Scientist: The target is a putative URI-domain endonuclease from the Bacteroidota/Chlorobiota group: MKVPHTYITTNTYNKVIYTGVTSDIVKRVKQHKEKYYKGFSSRYNCDKLVFYREFPTMLEAIAFEKKLKAGNRKNKEKLINEMNPEWKDLSEGWYE

The starting nanobody, numbered sequentially along its chain, is: EVQLVESGGGLVQAGGSLRLSCVASGISGKMKLAAWYRQPPGNERDWVATINGDLTTYADSVKGRFTVSRDNAKNTLYLQMNSLEPEDTATYYCWDPLKQIWGQGTLVTVSS

Predicted structure:
């Protein structure tokens, strides 16, 4: 999608959280999923998209990303739970 | 090939409502992830709303007034626009980010 996003990915166990920013979330999430070698356990890959937020500009998306990175895990979990309380992969069905 | 065709645009007075449709045609026809954009006259194309499965998200400027929905049986994406303002005047486009296909657009004009 060609709009600035701040997003959060996590691993299978929801223990490792990655926060990022992108101008193309469909392409970026595909890159996360392709980054890992075949045969690695998916338990360790942070390729599950659990949150995203659209912004009018990259500057606003970057500002929000910096706010999230400066905060604690509880702040990120609040955003995730509000949008995606089941912590589903929000990119499910995108690449099939 | 897959095509997106918007309809439902027109002239409406401020405070009014319109429902836009985007019909997808082609072999697969399914739109798991889809979005509405709008291009005001003389301006860039702005994101309006996204549907991703059952999850919907909206630009701040349209929250509470616009609702996106999908009818899978008809391969149709809808945008219900309520409490329209002159600032909502634009050509509205549907977008399939997975196939990277734009519709041709439908013009909405909101008069004061």
């Amino acid at each position: 999608m060609k709009v600035p996003h701040t997003y959060i990915t996590t691993n299978t166990y929801n223990k490792v959280i990655y926060t990022g920013v992108t101008s193309d979330i469909v392409k970026r999430v595909k890159q996360h999923k392709e980054k890992y070698y075949k045969g690695f356990s998916s338990r360790y890959n942070c390729d599950k998209l659990v949150f995203y937020r659209e912004f009018p500009t990259m500057l606003e998306a970057i500002a929000f990303e910096k706010k999230l990175k400066a905060g604690n895990r509880k702040n990120k979990e609040k955003l995730i739970n509000e949008m995606n309380p089941e912590w589903k992969d929000l990119s499910e069905g995108w690449y099939e | 090939e897959v095509q997106l065709v918007e309809s439902g645009g027109g002239l409406v007075q401020a405070g009014g409502s319109l429902r836009l449709s985007c019909v997808a045609s082609g072999i697969s026809g399914k739109m798991k992830l889809a979005a509405w954009y709008r291009q005001p006259p003389g301006n860039e194309r702005d994101w309006v709303a996204t549907i991703n499965g059952d999850l919907t998200t909206y630009a701040d400027s349209v929250k509470g007034r616009f609702t996106v929905s999908r009818d899978n049986a008809k391969n149709t994406l809808y945008l219900q626009m309520n409490s329209l303002e002159p600032e909502d005047t634009a050509t509205y486009y549907c977008w399939d980010p997975l196939k990277q296909i734009w519709g041709q657009g439908t013009l909405v004009t909101v008069s004061s």

Colleague: All structures and binding effects here are computed, and only experiments could confirm them.

Scientist: What happens with histidine in place of the binder's Asn52 and methionine in place of Leu98?

Colleague: Computed binding goes down sharply. Originally, Asn52 in CDR2 hydrogen-bonds to the target's Tyr52, Trp94 and Leu90 backbone, while Leu98 in CDR3 rests against its Val26 and Trp94. This candidate has no reliable placement, so its contacts are unknown.

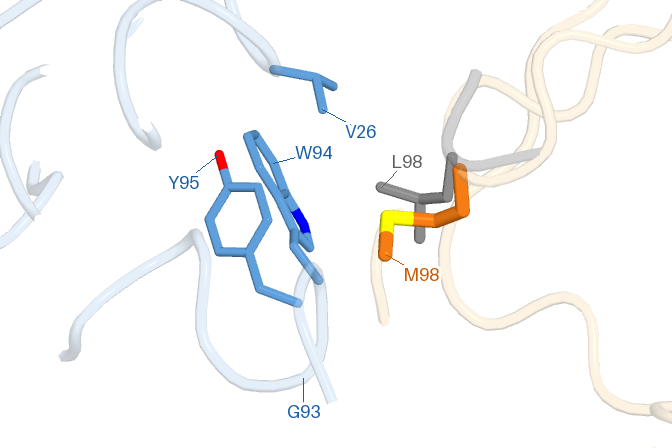
Methionine in place of Leu98, overlaid on the earlier pose near Val26 and Trp94, with the old side chain gray, the new orange and target residues blue. Dashes in these pictures mark polar contacts in a single prediction; the text counts only contacts that most of the models share.

Scientist: And threonine in place of Asn52, with glutamate in place of Leu98?

Colleague: Predicted affinity falls steeply, again without a trustworthy pose. A charge beside the target's hydrophobic Val26 and Trp94 could be costly, but the two changes can't be separated.

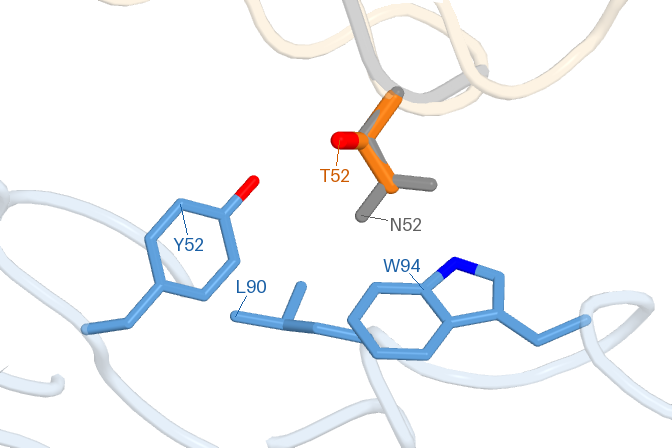
Threonine in place of Asn52, overlaid on the earlier pose near the target's Tyr52, Leu90 and Trp94.

Scientist: What about isoleucine in place of Leu98 and lysine in place of Gln100?

Colleague: Computed binding goes up, and this becomes the working design. Isoleucine keeps the hydrophobic contacts. Where glutamine only grazed the target's Asp24, lysine forms a salt bridge, and the framework's Tyr37 and Trp47 gain hydrogen bonds to the target's Glu54. The charge pairing plausibly helps, though neither change is tested alone.

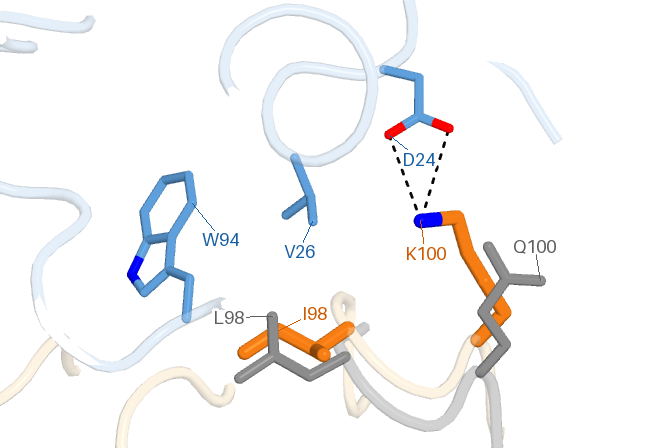
Isoleucine in place of Leu98 and lysine in place of Gln100, with the target's Asp24, Val26 and Trp94.

Scientist: In CDR2, asparagine in place of Thr50 and isoleucine in place of Leu55?

Colleague: That candidate is less likely to bind, by the model. Position 50 makes only glancing contacts either way. Leucine lies against the target's Tyr52, Met83 and Leu90, whereas isoleucine misses Tyr52, which may contribute.

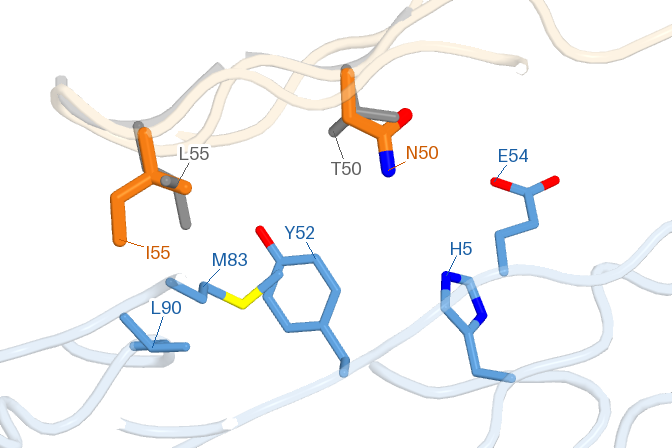
Asparagine in place of Thr50 and isoleucine in place of Leu55, near the target's Tyr52, Glu54, Met83 and Leu90.

Scientist: Suppose phenylalanine in place of Leu33, threonine in place of Asn52 and valine in place of Leu55?

Colleague: Predicted affinity falls. Phenylalanine extends this CDR1 position's contact from the target's Trp94 to Ile25 and Val26. However, threonine loses the hydrogen bond to the target's Tyr52, valine no longer reaches that ring, and the binder's Lys32 loses its bond to the target's Glu92 backbone. Those losses may outweigh the gains.

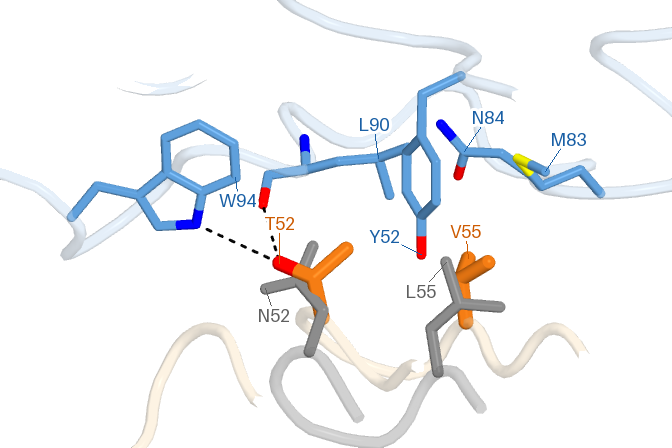
Threonine in place of Asn52 and valine in place of Leu55, with the target's Tyr52, Met83, Leu90 and Trp94.

Scientist: Just aspartate in place of Leu55?

Colleague: It is predicted to destabilize the complex. Leucine's packing shrinks to a faint touch on the target's Leu90. A short, charged side chain probably suits this hydrophobic patch poorly.

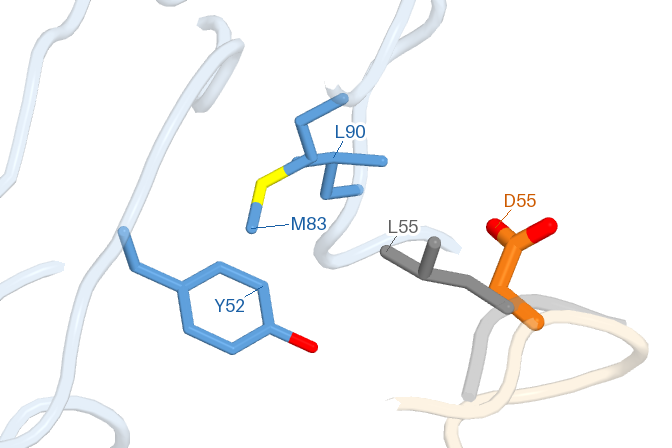
Aspartate in place of Leu55, near the target's Tyr52, Met83 and Leu90.

Scientist: And threonine in place of Asn52 by itself?

Colleague: Computed binding goes down a long way. Threonine keeps the hydrogen bonds to the target's Trp94 and Leu90 backbone, but merely rests against its Tyr52, and Lys32 again loses its backbone bond. Those bonds may matter in this setting.

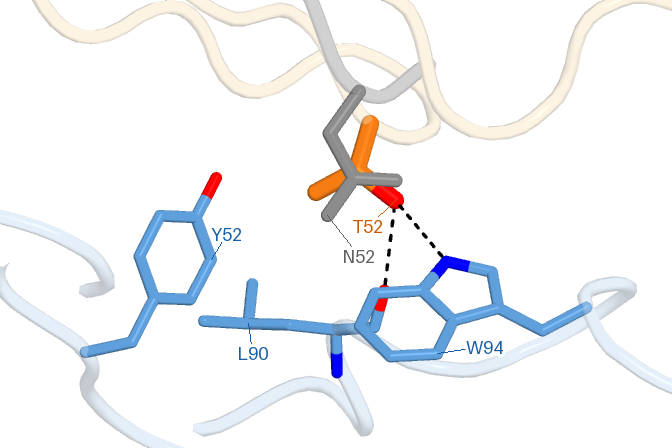
Threonine in place of Asn52, with the target's Tyr52, Leu90 and Trp94.

Scientist: How about glycine in place of Leu33 and tryptophan in place of Leu55?

Colleague: By the model, this is far less likely to bind, and no dependable pose emerges. Glycine removes the side chain that met the target's Trp94, and tryptophan might crowd the Met83 patch, but both ideas are conjecture.

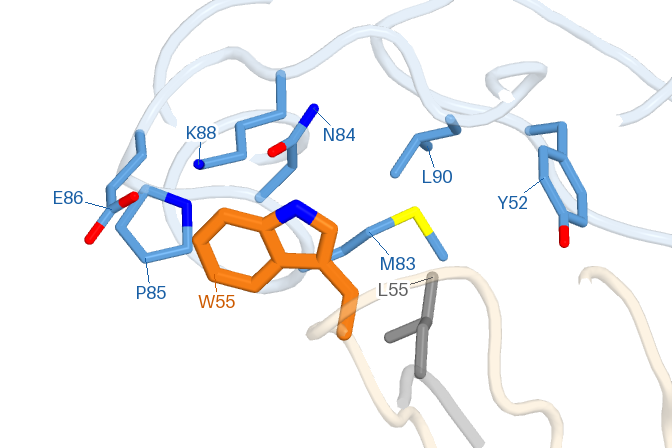
Tryptophan in place of Leu55, near the target's Tyr52, Met83 and Leu90.

Scientist: Aspartate in place of Leu33, with arginine in place of Pro97?

Colleague: Predicted affinity falls sharply. Aspartate gains a hydrogen bond to the target's Tyr52. Proline hardly reached the target, while arginine bonds to its His5 and pairs with its Glu54. Yet the binder's Asn52 loses the target's Trp94, and Ile98 loses Val26. Burying two charges may cost more than their bonds repay.

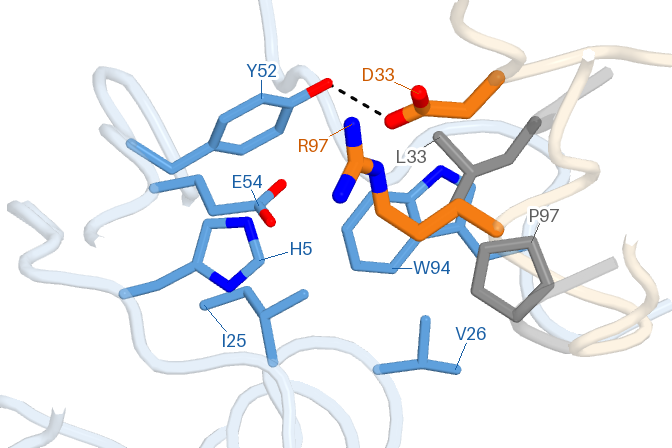
Aspartate in place of Leu33 and arginine in place of Pro97, with the target's His5, Tyr52, Glu54 and Trp94.

Scientist: What of glycine in place of both Lys30 and Asn52, plus valine in place of Leu55?

Colleague: Computed binding goes down. Position 30 has no lasting contact either way, and valine gives up the target's Leu90. Glycine at 52 forfeits all of asparagine's hydrogen bonds, a plausible cause.

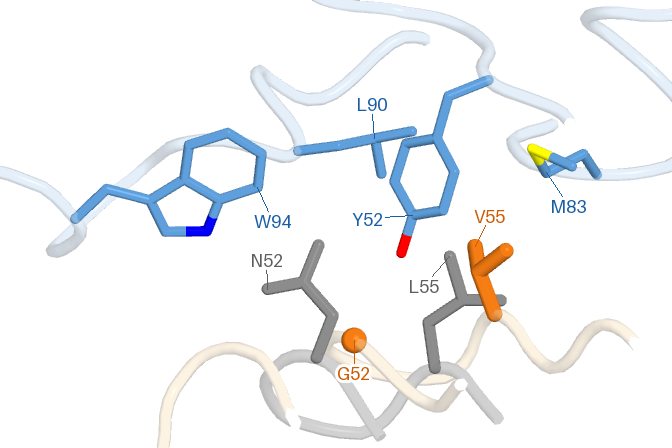
Glycine in place of Asn52 and valine in place of Leu55, near the target's Tyr52, Met83, Leu90 and Trp94.

Scientist: Now threonine in place of Asn52, valine in place of Leu55 and tyrosine in place of Pro97?

Colleague: Predicted affinity rises, and all three enter the working design. Threonine still bonds to the target's Trp94 and Leu90 backbone, and valine covers Met83 and Leu90. Tyrosine lies against the target's Val3 and His5 and hydrogen-bonds to its Glu54, while Trp47 loses its bond there. The binder's Lys32 settles against the target's Gly93 and Trp94, and Trp95 against Met1. Tyrosine may offset threonine's earlier cost, though it isn't isolated here.

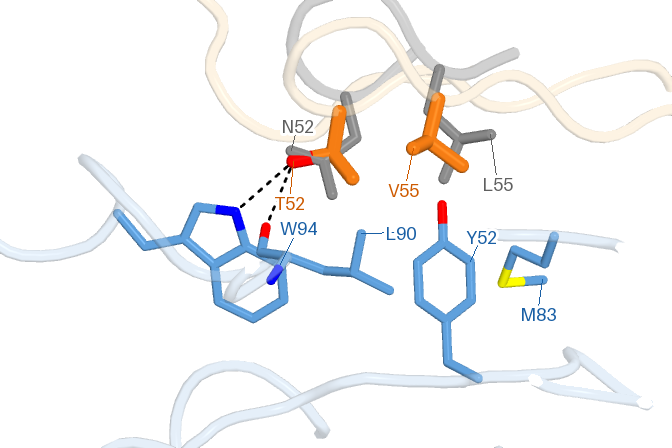
Threonine in place of Asn52 and valine in place of Leu55, beside the target's Tyr52, Met83, Leu90 and Trp94.

Scientist: Next, leucine in place of Lys32 and alanine in place of the binder's Asp54?

Colleague: The pair is predicted to destabilize the complex greatly. Leucine preserves lysine's contacts, but alanine abandons aspartate's salt bridge with the target's Lys88, the more visible loss.

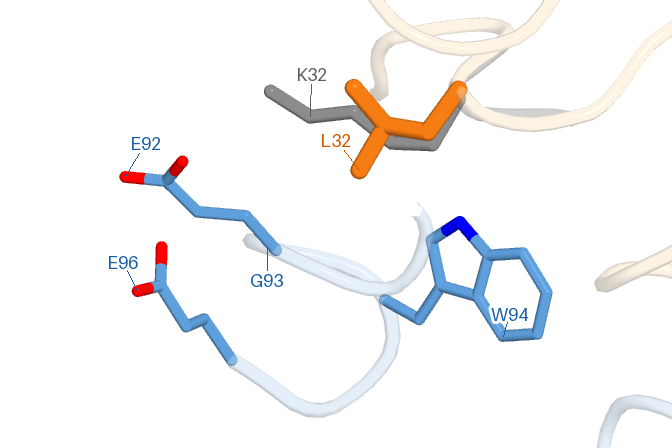
Leucine in place of Lys32, with the target's Gly93 and Trp94.

Scientist: And tyrosine in place of Leu33, with threonine in place of Asp54?

Colleague: Computed binding goes down. Tyrosine adds packing on the target's Tyr52 and a hydrogen bond to its His5, but the Lys88 salt bridge disappears again. That suggests the binder's negative charge matters.

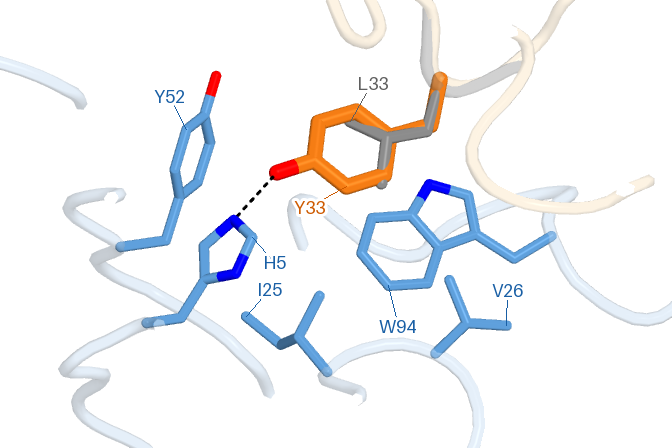
Tyrosine in place of Leu33, with the target's His5, Tyr52 and Trp94.

Scientist: Methionine in place of Tyr97, alone?

Colleague: Predicted affinity falls a great deal. Methionine only brushes the target's His5, Ile25 and Val26, losing the Val3 packing and Glu54 hydrogen bond. Tyrosine's flat ring and hydroxyl appear to suit this partly polar site.

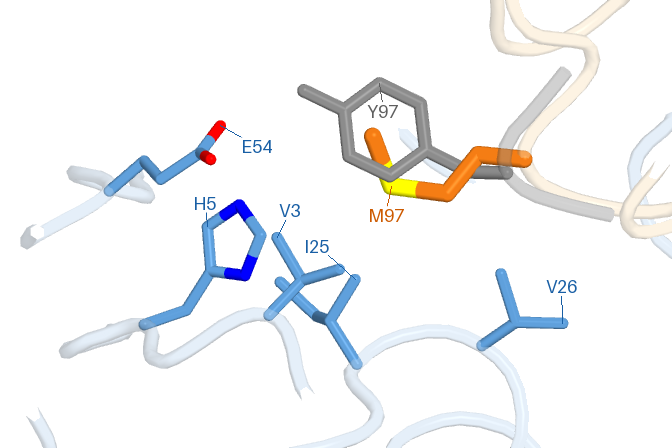
Methionine in place of Tyr97, near the target's Val3, His5, Ile25, Val26 and Glu54.

Scientist: What about arginine in place of Val55 and leucine in place of Thr57?

Colleague: That is much less likely to bind, by the model. Arginine trades hydrophobic packing for a salt bridge with the target's Glu86 and a bond to its Met83 backbone. Leucine sits more closely against the target's Tyr52 and Met83, but the binder's Thr52 and Lys32 lose Trp94, and Ile98 loses Val26. The bulkier pair may displace their neighbors.

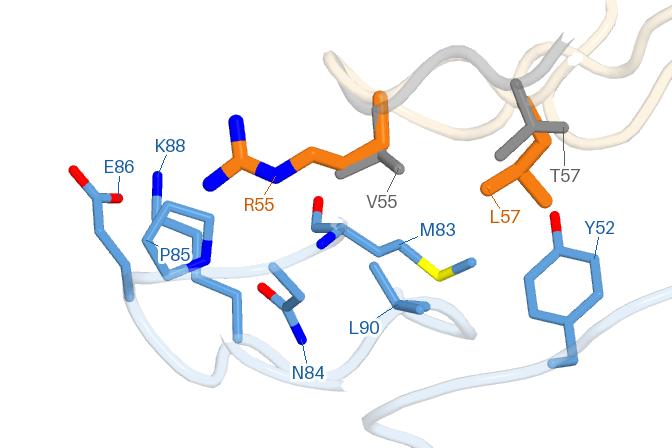
Arginine in place of Val55 and leucine in place of Thr57, with the target's Tyr52, Met83, Glu86 and Leu90.

Scientist: Histidine in place of Lys32 and leucine in place of Trp95?

Colleague: Computed binding goes down. Histidine bonds to the target's Gly93 backbone but leaves Trp94, and leucine still touches the target's Met1. These modest differences don't clearly explain the drop.

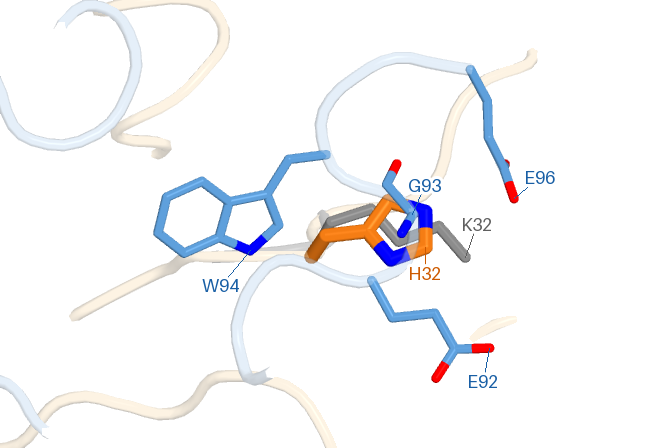
Histidine in place of Lys32, near the target's Gly93 and Trp94.

Scientist: Phenylalanine in place of Leu33, with histidine in place of Tyr97?

Colleague: Predicted affinity stays about level, so the working design stands. Phenylalanine adds the target's Ile25, Val26 and Tyr52 to its Trp94 contact, while histidine keeps Val3 but loses His5 and the Glu54 bond. The effects may cancel.

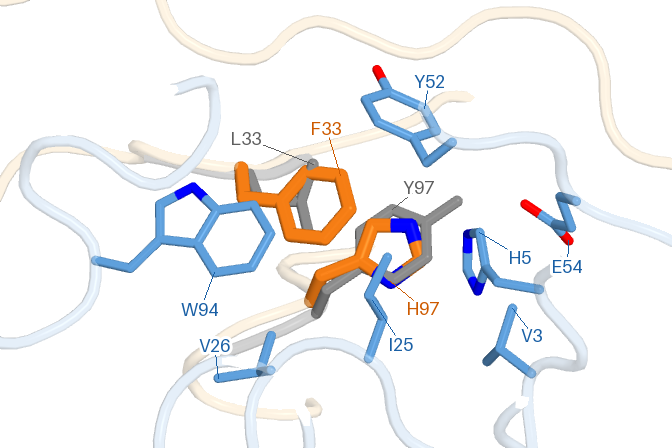
Phenylalanine in place of Leu33 and histidine in place of Tyr97, near the target's Val3, Ile25, Val26, Tyr52, Glu54 and Trp94.

Scientist: And phenylalanine in place of Leu33 alone?

Colleague: It is predicted to stabilize the complex and joins the working design. The ring makes the same broad contacts, probably filling this hydrophobic site better than leucine, although Lys32 slips off the target's Trp94. By comparison, histidine at 97 seems to have masked this benefit.

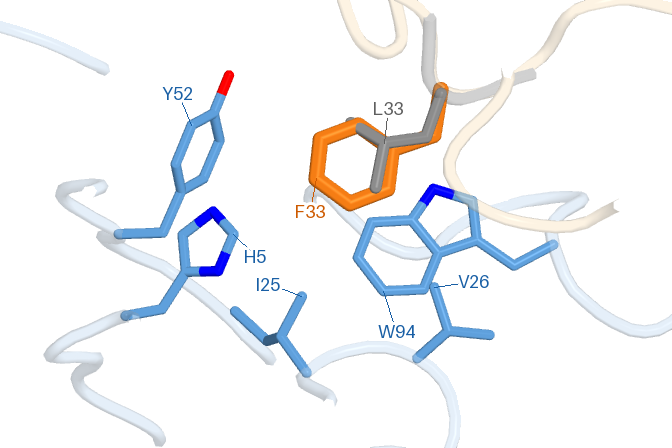
Phenylalanine in place of Leu33, with the target's Ile25, Val26, Tyr52 and Trp94.

Scientist: Which design comes out best overall?

Colleague: That last one, with Phe33, Thr52, Val55, Tyr97, Ile98 and Lys100. Its modelled interface is confident, and its predicted affinity is far above the starting design's: EVQLVESGGGLVQAGGSLRLSCVASGISGKMKFAAWYRQPPGNERDWVATITGDVTTYADSVKGRFTVSRDNAKNTLYLQMNSLEPEDTATYYCWDYIKKIWGQGTLVTVSS

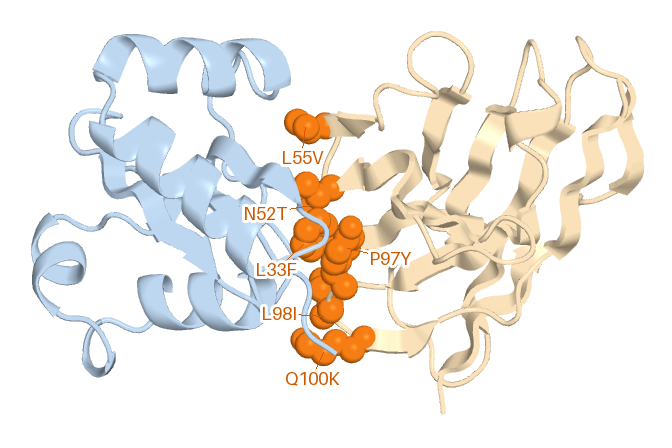
The final complex, with the target pale blue, the binder pale orange and side chains that differ from the start as orange spheres.

Scientist: So what does this target want from a binder?

Colleague: The predictions favor hydrophobic side chains around the target's Ile25, Val26 and Trp94, supplied by the binder's Phe33 and Ile98, and a compact hydrophobic residue at 55 against the target's Met83 and Leu90. They favor tyrosine at 97 for packing and a hydrogen bond to the target's Glu54, which the framework's Tyr37 also engages. Binder position 52 seems to need a small polar side chain bonding to the target's Trp94 and Leu90 backbone, with threonine succeeding only alongside Val55 and Tyr97. The binder's Asp54 and Lys100 provide opposite charges for the target's Lys88 and Asp24.

The predictions argue against candidates with charges at 33, 55 or 98, glycine at 33 or 52, great bulk at 55, or no acid at 54, though most of those changes came with others. New polar contacts do not ensure better predicted binding when existing ones or hydrophobic packing are lost.